# Recognition of Ferredoxin-2 by an Antibody Fv: A Case Study in Substitution

The target is Ferredoxin-2 from an unclassified member of the Bacillota; ferredoxins are small iron-sulfur proteins that carry electrons. The binder is an antibody Fv, a heavy-chain variable domain (HC) paired with a light-chain one (LC). Every structure here is modeled and every effect on binding is a computed estimate; none has been tested by experiment.

Target: MILAGDPEAPVLVRREWCKGCGICIAMCPKKVLEAEPDGKALVARPEDCIKCEMCEIMCPDFAVRVVAKKAAAPAQGREAVHDGK

Starting design: VH: DVQLQESGPSLVKPSQTLSLTCSVTGDSVSSNFWSWIRKFPGNRLEYMGYVLGERRIFYNPSLKSRISITRDTSKNQYYLDLNSVTTEDTATYYCANGILNYWGQGTLVTVSA VL: DIVLTQSPATLSVTPGNSVSLSCRASQSVWIFLHWYQQKSHESPRLLIKFADDLESGIPSRFSGSGSGTDFTLSINSVETEDFGMYFCQQNYGMTFTFGGGTKLEIK

Co-folded model of the target and the binder:
Amino acid sequence: MILAGDPEAPVLVRREWCKGCGICIAMCPKKVLEAEPDGKALVARPEDCIKCEMCEIMCPDFAVRVVAKKAAAPAQGREAVHDGK
Amino acid sequence: DVQLQESGPSLVKPSQTLSLTCSVTGDSVSSNFWSWIRKFPGNRLEYMGYVLGERRIFYNPSLKSRISITRDTSKNQYYLDLNSVTTEDTATYYCANGILNYWGQGTLVTVSA
Amino acid sequence: DIVLTQSPATLSVTPGNSVSLSCRASQSVWIFLHWYQQKSHESPRLLIKFADDLESGIPSRFSGSGSGTDFTLSINSVETEDFGMYFCQQNYGMTFTFGGGTKLEIK
């Protein structure tokens, strides 16, 4: 079992870069991320992550990283990738 | 609860700029992303674009030379400007939050000479 | 752009019967497919997010299924307030897009 905030979690948040915009939380289909009281993202349910990378893609501050992903398509326009996630 | 309300003119002449305001309560326009959508006669919906945080915007490529989406965090408002309108821009315009679970009531804008 | 094709365009149903509405994407959107209802002179209302996640406050007779390219909205025991337009929407691609809609009308 991977605990929230575990460095082995498939998703990591750099709190010092996170500005608490809430986008990654709203875009996560499995509610892997939650807002802490200051609005910054917390990895609450790492086991539910489907590794879709939308939180990383959408983060304007590059504070969110999906670390347990397979080789993925390039950044812009990668919605054409059908597997490998 | 988040509430959004569109305001602006209901009639715009061809070649003018359509300018709309969305007033937001219950959330800050400085967080999340904030969208404009329009619905044409015949029930076709088009996602127009969003503003995100301080520097990110997205414009639908079909509109990118004509559209501007901006915000004013002190008024908690964001704006749509659509340049050089034609009668094909007649639609009901909606503002909405990023995941589109809160929508304004919509405002019909008619482009007519 | 990712094209969403909804079928049928119009669906006539007697209240109490169940229906299924289809949305097909031109390329995979994973589960980033959402369903909206829009009644005459109203704003769209989110029904289902992420393919199968029922939005808070939406009656349980609504359900969604599917992933990738093929998605279904089901309405079990249609009620008179359910008539109107239904749209699917995807936010996986660079440009978010809507389907053309299905009109649900009384038979």
């Amino acid at each position: 079992m991977i605990l929230a905030g575990d460095p082995e979690a498939p998703v990591l948040v750099r709190r010092e870069w996170c500005k608490g915009c809430g986008i990654c939380i709203a875009m996560c289909p499995k509610k892997v991320l939650e807002a802490e009281p200051d609005g910054k993202a917390l990895v609450a349910r790492p086991e539910d992550c489907i590794k879709c990378e939308m939180c990383e893609i959408m983060c304007p501050d590059f504070a969110v990283r999906v670390v347990a992903k397979k080789a993925a398509a390039p950044a812009q326009g990668r919605e054409a990738v059908h597997d490998g996630k | 609860d988040v509430q959004l309300q569109e305001s602006g003119p209901s009639l715009v002449k061809p070649s003018q700029t359509l300018s709309l305001t969305c007033s937001v309560t219950g959330d800050s326009v400085s967080s999340n992303f904030w969208s404009w959508i329009r619905k044409f006669p015949g029930n076709r919906l088009e996602y127009m674009g969003y503003v995100l945080g301080e520097r990110r915007i997205f414009y639908n490529p079909s509109l990118k030379s004509r559209i501007s989406i901006t915000r004013d965090t002190s008024k908690n408002q964001y704006y749509l400007d659509l340049n050089s309108v034609t009668t094909e821009d007649t639609a009901t315009y909606y503002c909405a939050n990023g995941i589109l679970n809160y929508w304004g009531q919509g405002t019909l804008v008619t482009v007519s000479a | 752009d990712i094209v969403l094709t909804q079928s049928p365009a119009t669906l006539s149903v007697t209240p109490g019967n169940s229906v299924s509405l289809s949305c097909r994407a031109s390329q995979s959107v994973w589960i980033f497919l959402h369903w909206y209802q829009q009644k005459s002179h109203e704003s769209p209302r989110l029904l289902i997010k992420f393919a199968d996640d029922l939005e808070s406050g939406i009656p349980s007779r609504f359900s969604g299924s599917g992933s990738g390219t093929d998605f279904t909205l089901s309405i079990n025991s249609v009620e008179t307030e359910d008539f109107g337009m239904y749209f699917c929407q995807q936010n996986y691609g660079m440009t978010f897009t809507f389907g053309g809609g299905t009109k649900l009308e009384i038979k």

Binder residues carry the prefix HC or LC, residues without a prefix belong to the target, and numbering runs sequentially along each chain.

In the starting model, the binder covers a largely nonpolar surface. From CDR-H1, HC F33 rests against I23 and M58, while the backbone of HC N32 hydrogen-bonds to that of C21. HC L52 and HC R56 of CDR-H2 lie against P60, and HC I99 of CDR-H3 meets A26. On the light side, LC W30, LC I31 and LC F32 of CDR-L1 cover P29, I50, C52 and M54, LC F50 of CDR-L2 sits on M27, C28 and P29, and LC Y92 of CDR-L3 touches M54. This design is the first reference; a substitution is carried forward only when its predicted binding is better.

**Round 1.** The substitutions are LC F32M + LC M94F. LC F32, in CDR-L1, contacts M27, P29, C52 and M54; LC M94, in CDR-L3, has no lasting contact with the target. Model output for LC F32M + LC M94F: severely impaired binding to the target. The reference stays. Neither new side chain is placed reliably, so the contacts offer no explanation, though the pair does give up an aromatic ring at a well-buried spot.

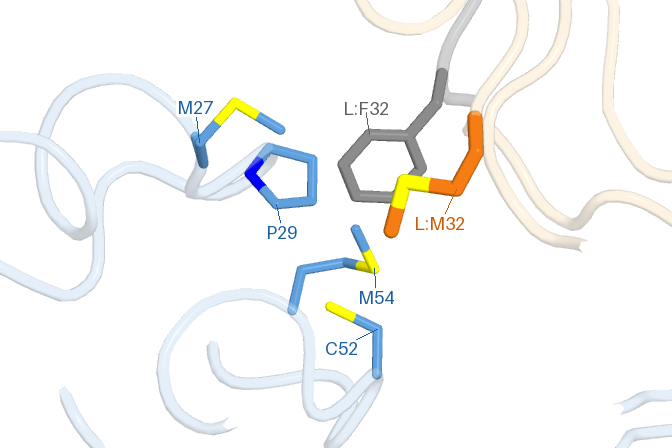
Close-up of LC F32M, with the old side chain in gray, the new one in orange and target residues M27, P29, C52 and M54 in blue. Each close-up shows one of several predicted models, with close polar atoms joined by dashes; the description keeps to bonds found in a majority of the models.

**Round 2.** The substitutions are HC I57T + LC F96W, in CDR-H2 and CDR-L3. Neither original residue has a steady target contact. Under HC I57T + LC F96W, predicted affinity for the target goes up, and the pair becomes the reference. HC T57 still touches nothing, while LC W96 reaches R78. The pose shifts: HC L52 gains M58 and HC R56 gains a hydrogen bond to the backbone of C59, but LC F32 leaves M27 and LC Y92 leaves M54. The tryptophan's new contact may help, but the two effects cannot be separated.

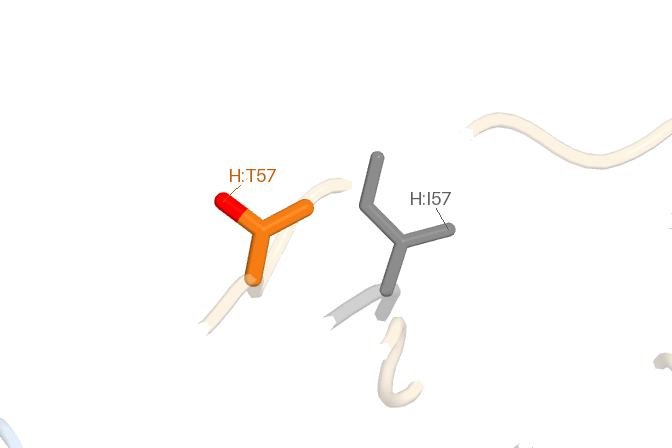
Close-up of HC I57T, with no target residue near enough to be drawn.

**Round 3.** The substitution is HC R55G, in CDR-H2, where the arginine makes no steady contact. Predicted binding by the HC R55G variant surpasses that of the reference, and the glycine is kept. It touches nothing itself, but the pose moves. HC F33 and HC L52 give up M58 for G22 and C21 respectively, and HC R56 exchanges a hydrogen bond to the backbone of I57 for one to that of P60. Losing a bulky, charged side chain that had no partner possibly lets its neighbors settle better.

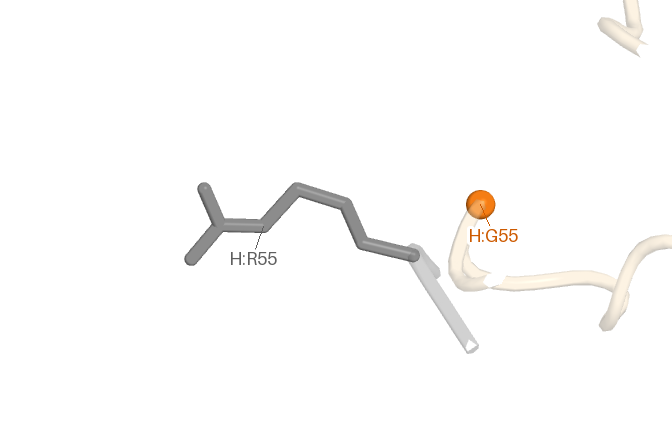
Close-up of HC R55G, with the old binder laid onto the new pose and no target residue near enough to be drawn.

**Round 4.** The substitutions are HC I99W + LC N91M. HC I99, in CDR-H3, sits on A26, and LC N91, in CDR-L3, sits on M27. If HC I99W + LC N91M is tested, it should come out far behind the reference, which is retained. The modeled tryptophan covers both A26 and M27, and LC M91 keeps M27, so the contacts look no poorer. The tryptophan's bulk may be hard to fit here, but the pairing leaves the cause open.

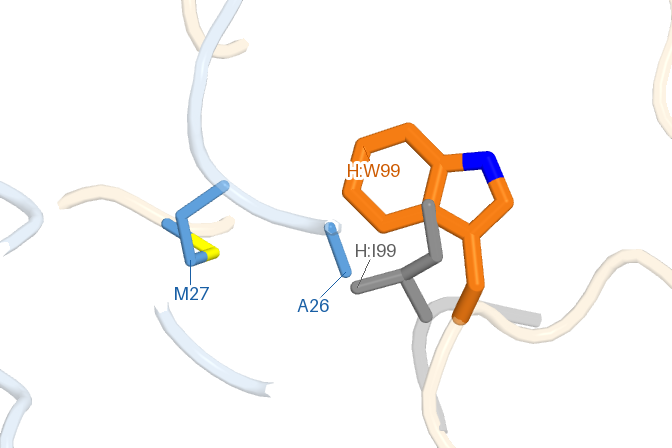
Close-up of HC I99W with target residues A26 and M27.

**Round 5.** The substitution is HC E54R, in CDR-H2, at a glutamate without a steady target contact. Tried alone, HC E54R lowers binding to the target, per model, and is not kept. The arginine forms a salt bridge with D61 but also lies against K19, and the pose shifts so that LC W30 gains I50 while HC F33 loses G22. Placing a positive charge beside the target's lysine probably offsets the new salt bridge.

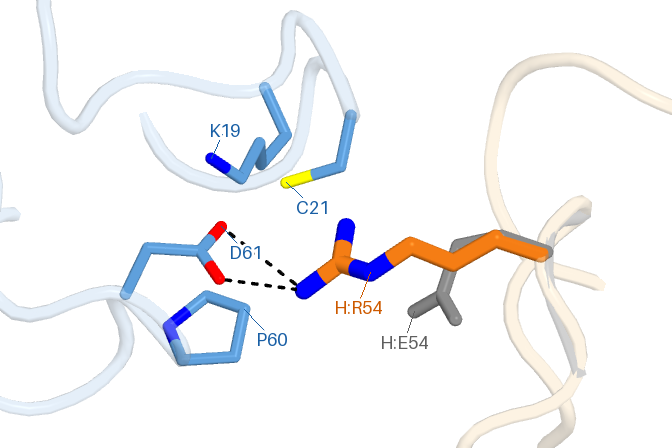
Close-up of HC E54R, with the old binder laid onto the new pose and target residues K19, C21, P60 and D61.

**Round 6.** The substitutions are HC E54R + LC F32M. As before, HC E54 has no steady partner, and LC F32 covers M27, P29, C52 and M54. Model output for HC E54R + LC F32M: severely impaired binding to the target. The reference stands. The model cannot settle either new side chain. Since HC E54R alone has a smaller predicted cost, adding the methionine appears to make matters worse.

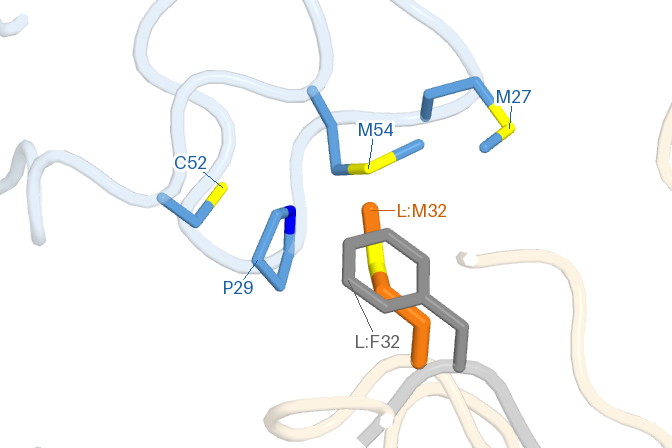
Close-up of LC F32M with target residues M27, P29, C52 and M54.

**Round 7.** The substitutions are HC I99F + LC N91Y. HC I99 rests on A26 and LC N91 on M27. Under HC I99F + LC N91Y, predicted affinity for the target goes down sharply, and the reference is unchanged. HC F99 spans A26 and M27, and LC Y91 stays on M27. The contacts again fail to explain the loss; both new side chains are larger than the old ones, so crowding is one possibility.

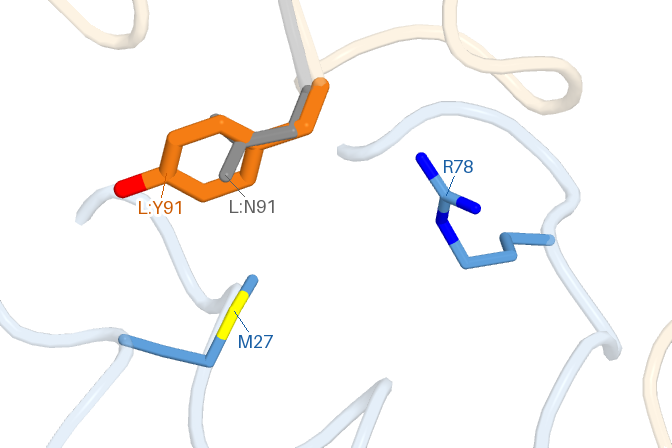
Close-up of LC N91Y, with the old binder laid onto the new pose and target residues M27 and R78.

**Round 8.** The substitutions are HC F33E + HC R56H. HC F33 packs among G22, I23 and A26. HC R56 hydrogen-bonds to the backbone of P60, lies against that proline and forms a salt bridge with D61. Predicted binding by the HC F33E + HC R56H variant trails that of the reference by a wide margin, and the reference holds. Neither replacement is placed reliably. A charged glutamate is likely a poor substitute for a ring on nonpolar I23 and A26, though the histidine may share the blame.

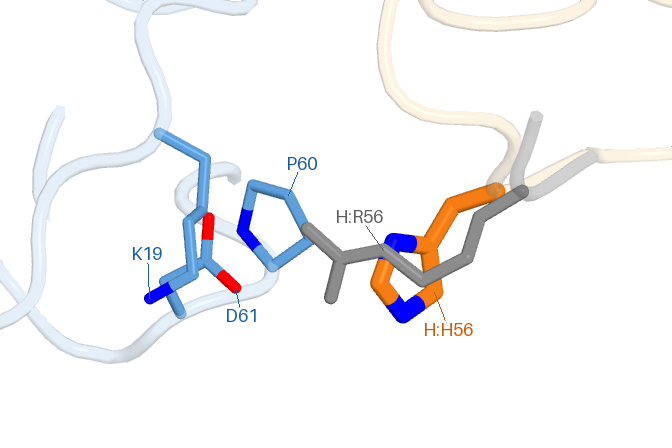
Close-up of HC R56H, with the variant laid onto the earlier design's pose and target residues K19, P60 and D61.

**Round 9.** The substitutions are HC S31R + HC F33K, both in CDR-H1. HC S31 only grazes G20, while HC F33 sits on G22, I23 and A26. If HC S31R + HC F33K is tested, it should come out far behind the reference, which remains in place. The model gives no dependable position for either side chain. Lysine, like glutamate, brings charge to a nonpolar patch, which may be the problem; the contribution of HC S31R is unknown.

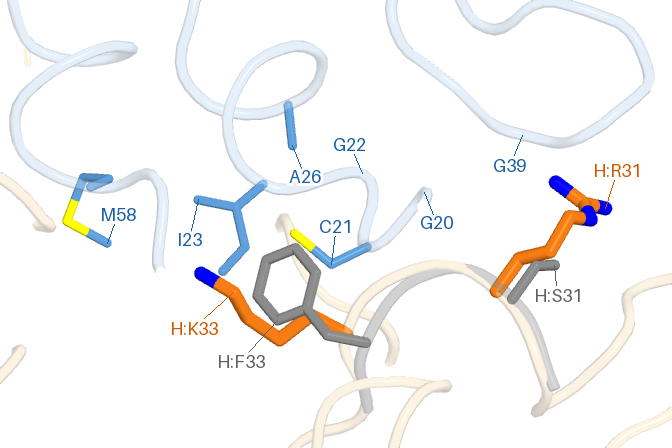
Close-up of HC S31R and HC F33K, with the variant laid onto the earlier design's pose and target residues G20, C21, G22, I23, A26, G39 and M58.

**Round 10.** The substitutions are HC S31H + LC F32Y. HC S31 grazes G20; LC F32 covers M27, P29, C52 and M54. Tried together, HC S31H + LC F32Y weaken binding to the target, per model, and neither is kept. HC H31 makes only light contact with G20, P37 and D38, and LC Y32 holds M27 and M54 but loses P29 and C52. The added hydroxyl may suit this nonpolar surface less well, although the histidine could also contribute.

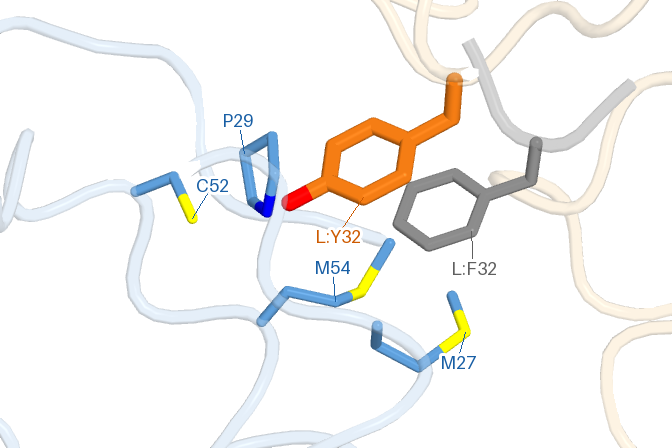
Close-up of LC F32Y with target residues M27, P29, C52 and M54.

**Round 11.** The substitutions are HC N32F + LC Y92F. HC N32, in CDR-H1, lightly touches G20, C21 and G22; LC Y92, in CDR-L3, sits on M54. Model output for HC N32F + LC Y92F: improved binding to the target. The pair becomes the reference. HC F32 now covers G22, I23 and A26, with a backbone-to-backbone hydrogen bond to C21, and LC F92 adds P74 to M54. HC F33 and HC Y50 gain M58 and LC W30 gains I50, whereas HC F33 loses G22, HC L52 loses C21 and HC R56 loses its salt bridge with D61. Greater nonpolar coverage is the likely benefit, but the pair does not show how it is divided.

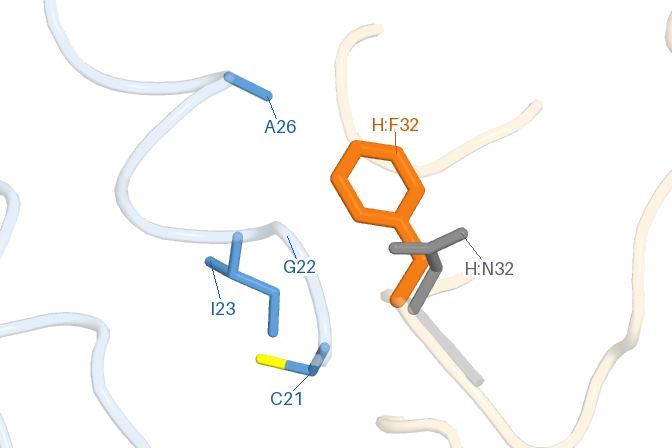
Close-up of HC N32F, with the old binder laid onto the new pose and target residues C21, G22, I23 and A26.

**Round 12.** The substitutions are HC S31A + LC F92W. The side chain of HC S31 hydrogen-bonds to the backbone of C21, and LC F92 sits on M54 and P74. Under HC S31A + LC F92W, predicted affinity for the target holds roughly steady, so the reference is kept. HC A31 only brushes C21; LC W92 trades P74 for C52, and HC Y50 loses M58. The larger aromatic surface of tryptophan may compensate for the lost hydrogen bond, though the pair cannot prove it.

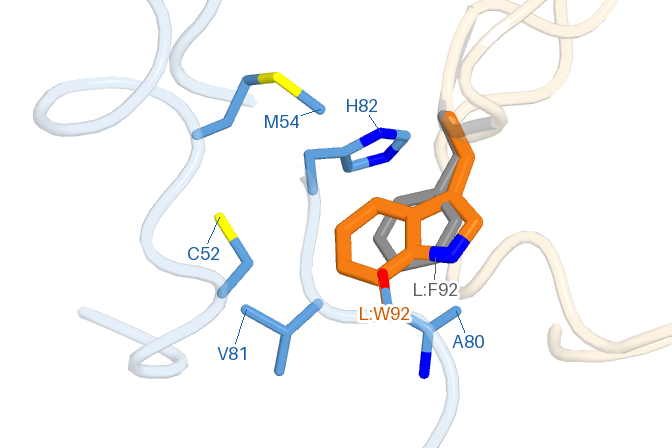
Close-up of LC F92W, with the old binder laid onto the new pose and target residues C52, M54, A80, V81 and H82.

**Round 13.** The substitution is HC I99R, in CDR-H3, where the isoleucine rests on A26. Predicted binding by the HC I99R variant falls far short of the reference, which stays. The arginine still touches A26, but the pose shifts: HC F32 loses I23 and A26, and HC F33 exchanges M58 for A26. HC L52 gains I23 and HC R56 regains D61, without rescuing the prediction. A long, charged side chain probably fits poorly against small, nonpolar A26.

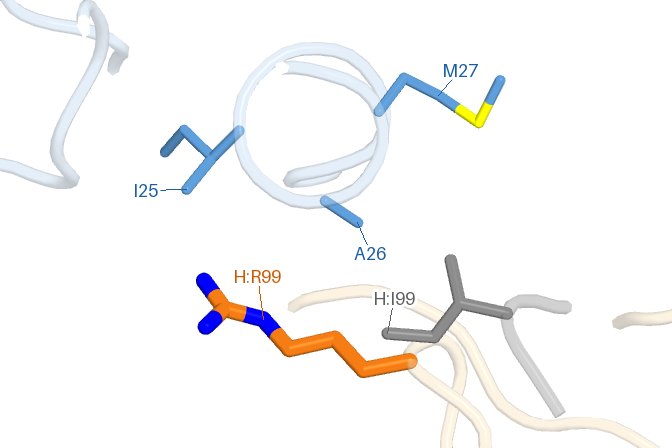
Close-up of HC I99R with target residues I25, A26 and M27.

**Round 14.** The substitution is HC R56Y, in CDR-H2. The arginine hydrogen-bonds to the backbone of P60 and lies against the same residue. If HC R56Y is tested, it should come out behind the reference, which is retained. The tyrosine leaves P60 for R78 and V81; as the pose shifts, HC L52 gains I23 and LC M94 gains A75. The likely cost is the arginine's lost hydrogen bond, which these new contacts do not seem to repay.

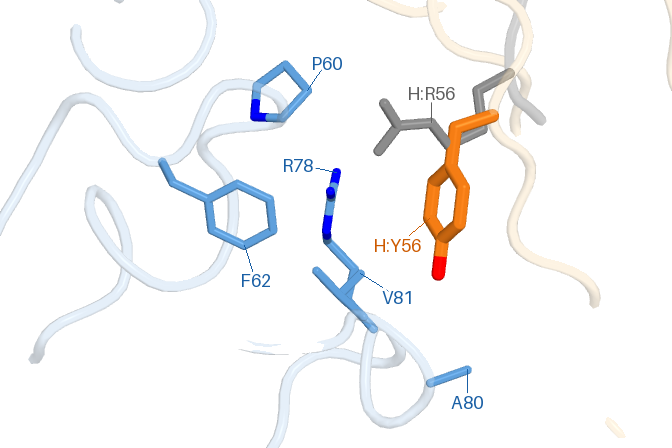
Close-up of HC R56Y with target residues P60, F62, R78, A80 and V81.

**Round 15.** The substitutions are HC F33T + LC F32R. HC F33 sits on I23 and M58, and LC F32 on P29, C52 and M54. Tried together, HC F33T + LC F32R sharply reduce binding to the target, per model, leaving the reference as it was. Neither side chain finds a trustworthy position. Both changes replace a nonpolar ring with a polar or charged group, a plausible cause, but their shares are unresolved.

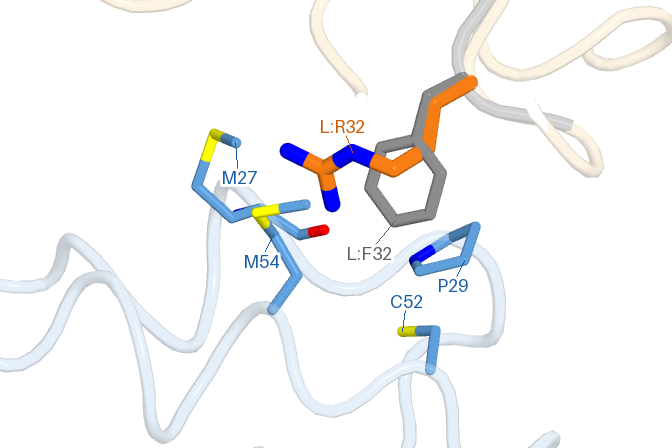
Close-up of LC F32R, with the variant laid onto the earlier design's pose and target residues M27, P29, C52 and M54.

**Round 16.** The substitutions are LC F32M + LC F92Y. LC F32 covers P29, C52 and M54; LC F92 covers M54 and P74. Model output for LC F32M + LC F92Y: impaired binding to the target. The reference is unchanged. LC M32 keeps P29 and M54 but loses C52, and LC Y92 keeps M54 but loses P74. Reduced nonpolar contact at both positions fits the decline.

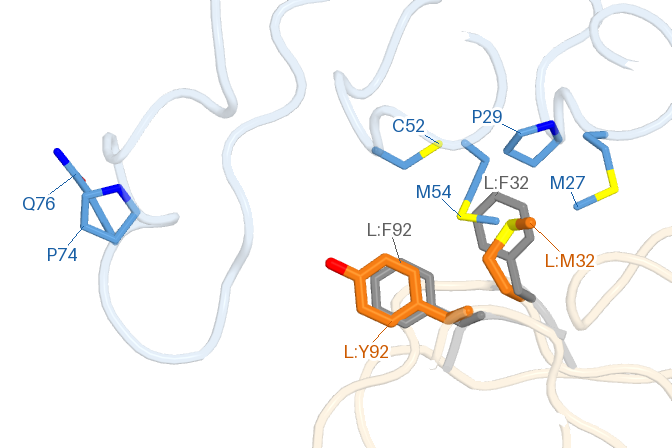
Close-up of LC F32M and LC F92Y with target residues M27, P29, C52, M54, P74 and Q76.

**Round 17.** The substitutions are HC I99L + LC G93S. HC I99 sits on A26, while LC G93, in CDR-L3, has no steady contact. Under HC I99L + LC G93S, predicted affinity for the target goes down, and neither is kept. HC L99 touches A26 and M27, LC S93 touches nothing, LC F32 gains M27 and HC Y50 loses M58. Leucine matches isoleucine in size but not in shape, which may matter here; the contacts alone do not settle it.

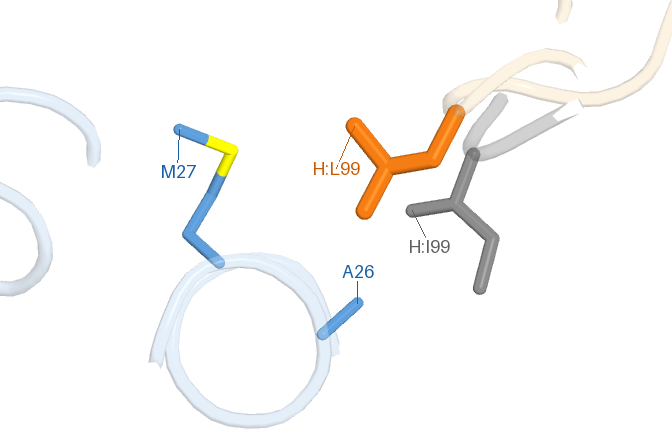
Close-up of HC I99L with target residues A26 and M27.

**Round 18.** The substitution is HC F32V, in CDR-H1. The phenylalanine covers G22, I23 and A26, and its backbone hydrogen-bonds to that of C21. Predicted binding by the HC F32V variant trails that of the reference, so the phenylalanine stays. The valine keeps the backbone hydrogen bond and I23 but loses G22 and A26, while LC F32 gains M27. The smaller side chain probably covers too little of the surface.

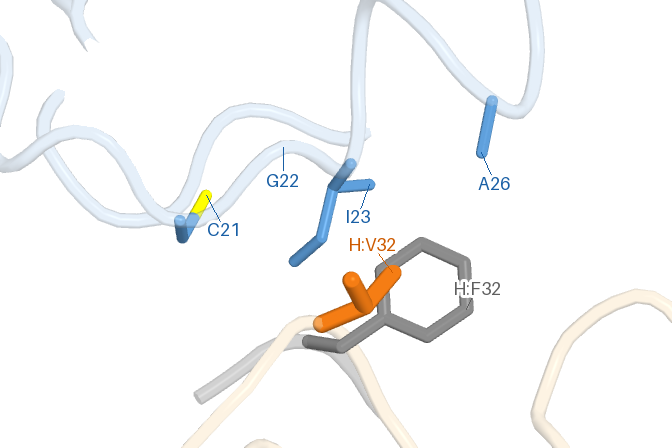
Close-up of HC F32V with target residues C21, G22, I23 and A26.

The best design overall is therefore the reference from Round 11, which carries HC N32F, HC R55G, HC I57T, LC Y92F and LC F96W. Its predicted binding is far better than that of the starting design.

Final design: VH: DVQLQESGPSLVKPSQTLSLTCSVTGDSVSSFFWSWIRKFPGNRLEYMGYVLGEGRTFYNPSLKSRISITRDTSKNQYYLDLNSVTTEDTATYYCANGILNYWGQGTLVTVSA VL: DIVLTQSPATLSVTPGNSVSLSCRASQSVWIFLHWYQQKSHESPRLLIKFADDLESGIPSRFSGSGSGTDFTLSINSVETEDFGMYFCQQNFGMTWTFGGGTKLEIK

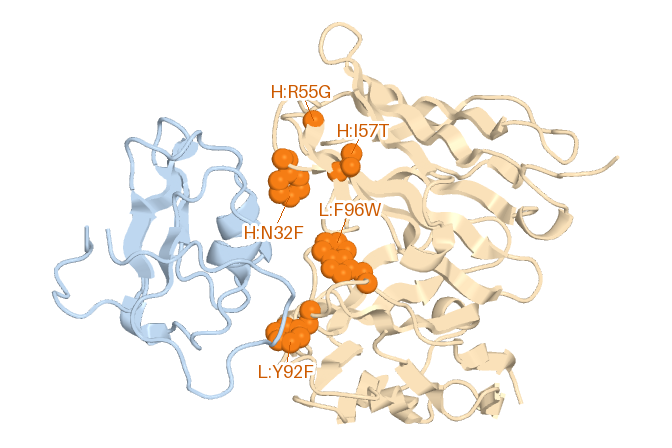
The whole final complex, with the target in pale blue, the binder in pale orange and the side chains that differ from the start shown as orange spheres.

**What this target wants from a binder.** The predictions favor a broad nonpolar surface with a few well-placed polar contacts. At HC 32, a large aromatic side chain suits G22, I23 and A26, and valine alone falls short. HC F33 belongs on the neighboring surface of I23 and M58: glutamate, lysine and threonine all accompany large predicted losses, though always alongside another substitution. HC I99 is best left as isoleucine against A26. Arginine there is strongly unfavorable by itself, and tryptophan, phenylalanine and leucine also fare worse, in pairs.

On the light chain, LC F32 favors phenylalanine over P29, C52 and M54. Methionine, tyrosine and arginine all appear in weaker variants, and methionine deepens the loss when added to HC E54R. LC 92 favors an aromatic side chain near M54; phenylalanine is in the best design, and tryptophan appears tolerable in its pair. LC W30, LC I31 and LC F50 extend the nonpolar contact but were never varied.

Polar groups seem to help at the edges. HC R56 is worth keeping for its hydrogen bond to the backbone of P60, and LC D53 forms a salt bridge with K31 in the final model. HC S31 hydrogen-bonds to the backbone of C21, although alanine may be tolerated. The predictions advise against arginine at HC 54, close to K19, and against charge in the nonpolar center. They also show that added contacts do not guarantee stronger predicted binding.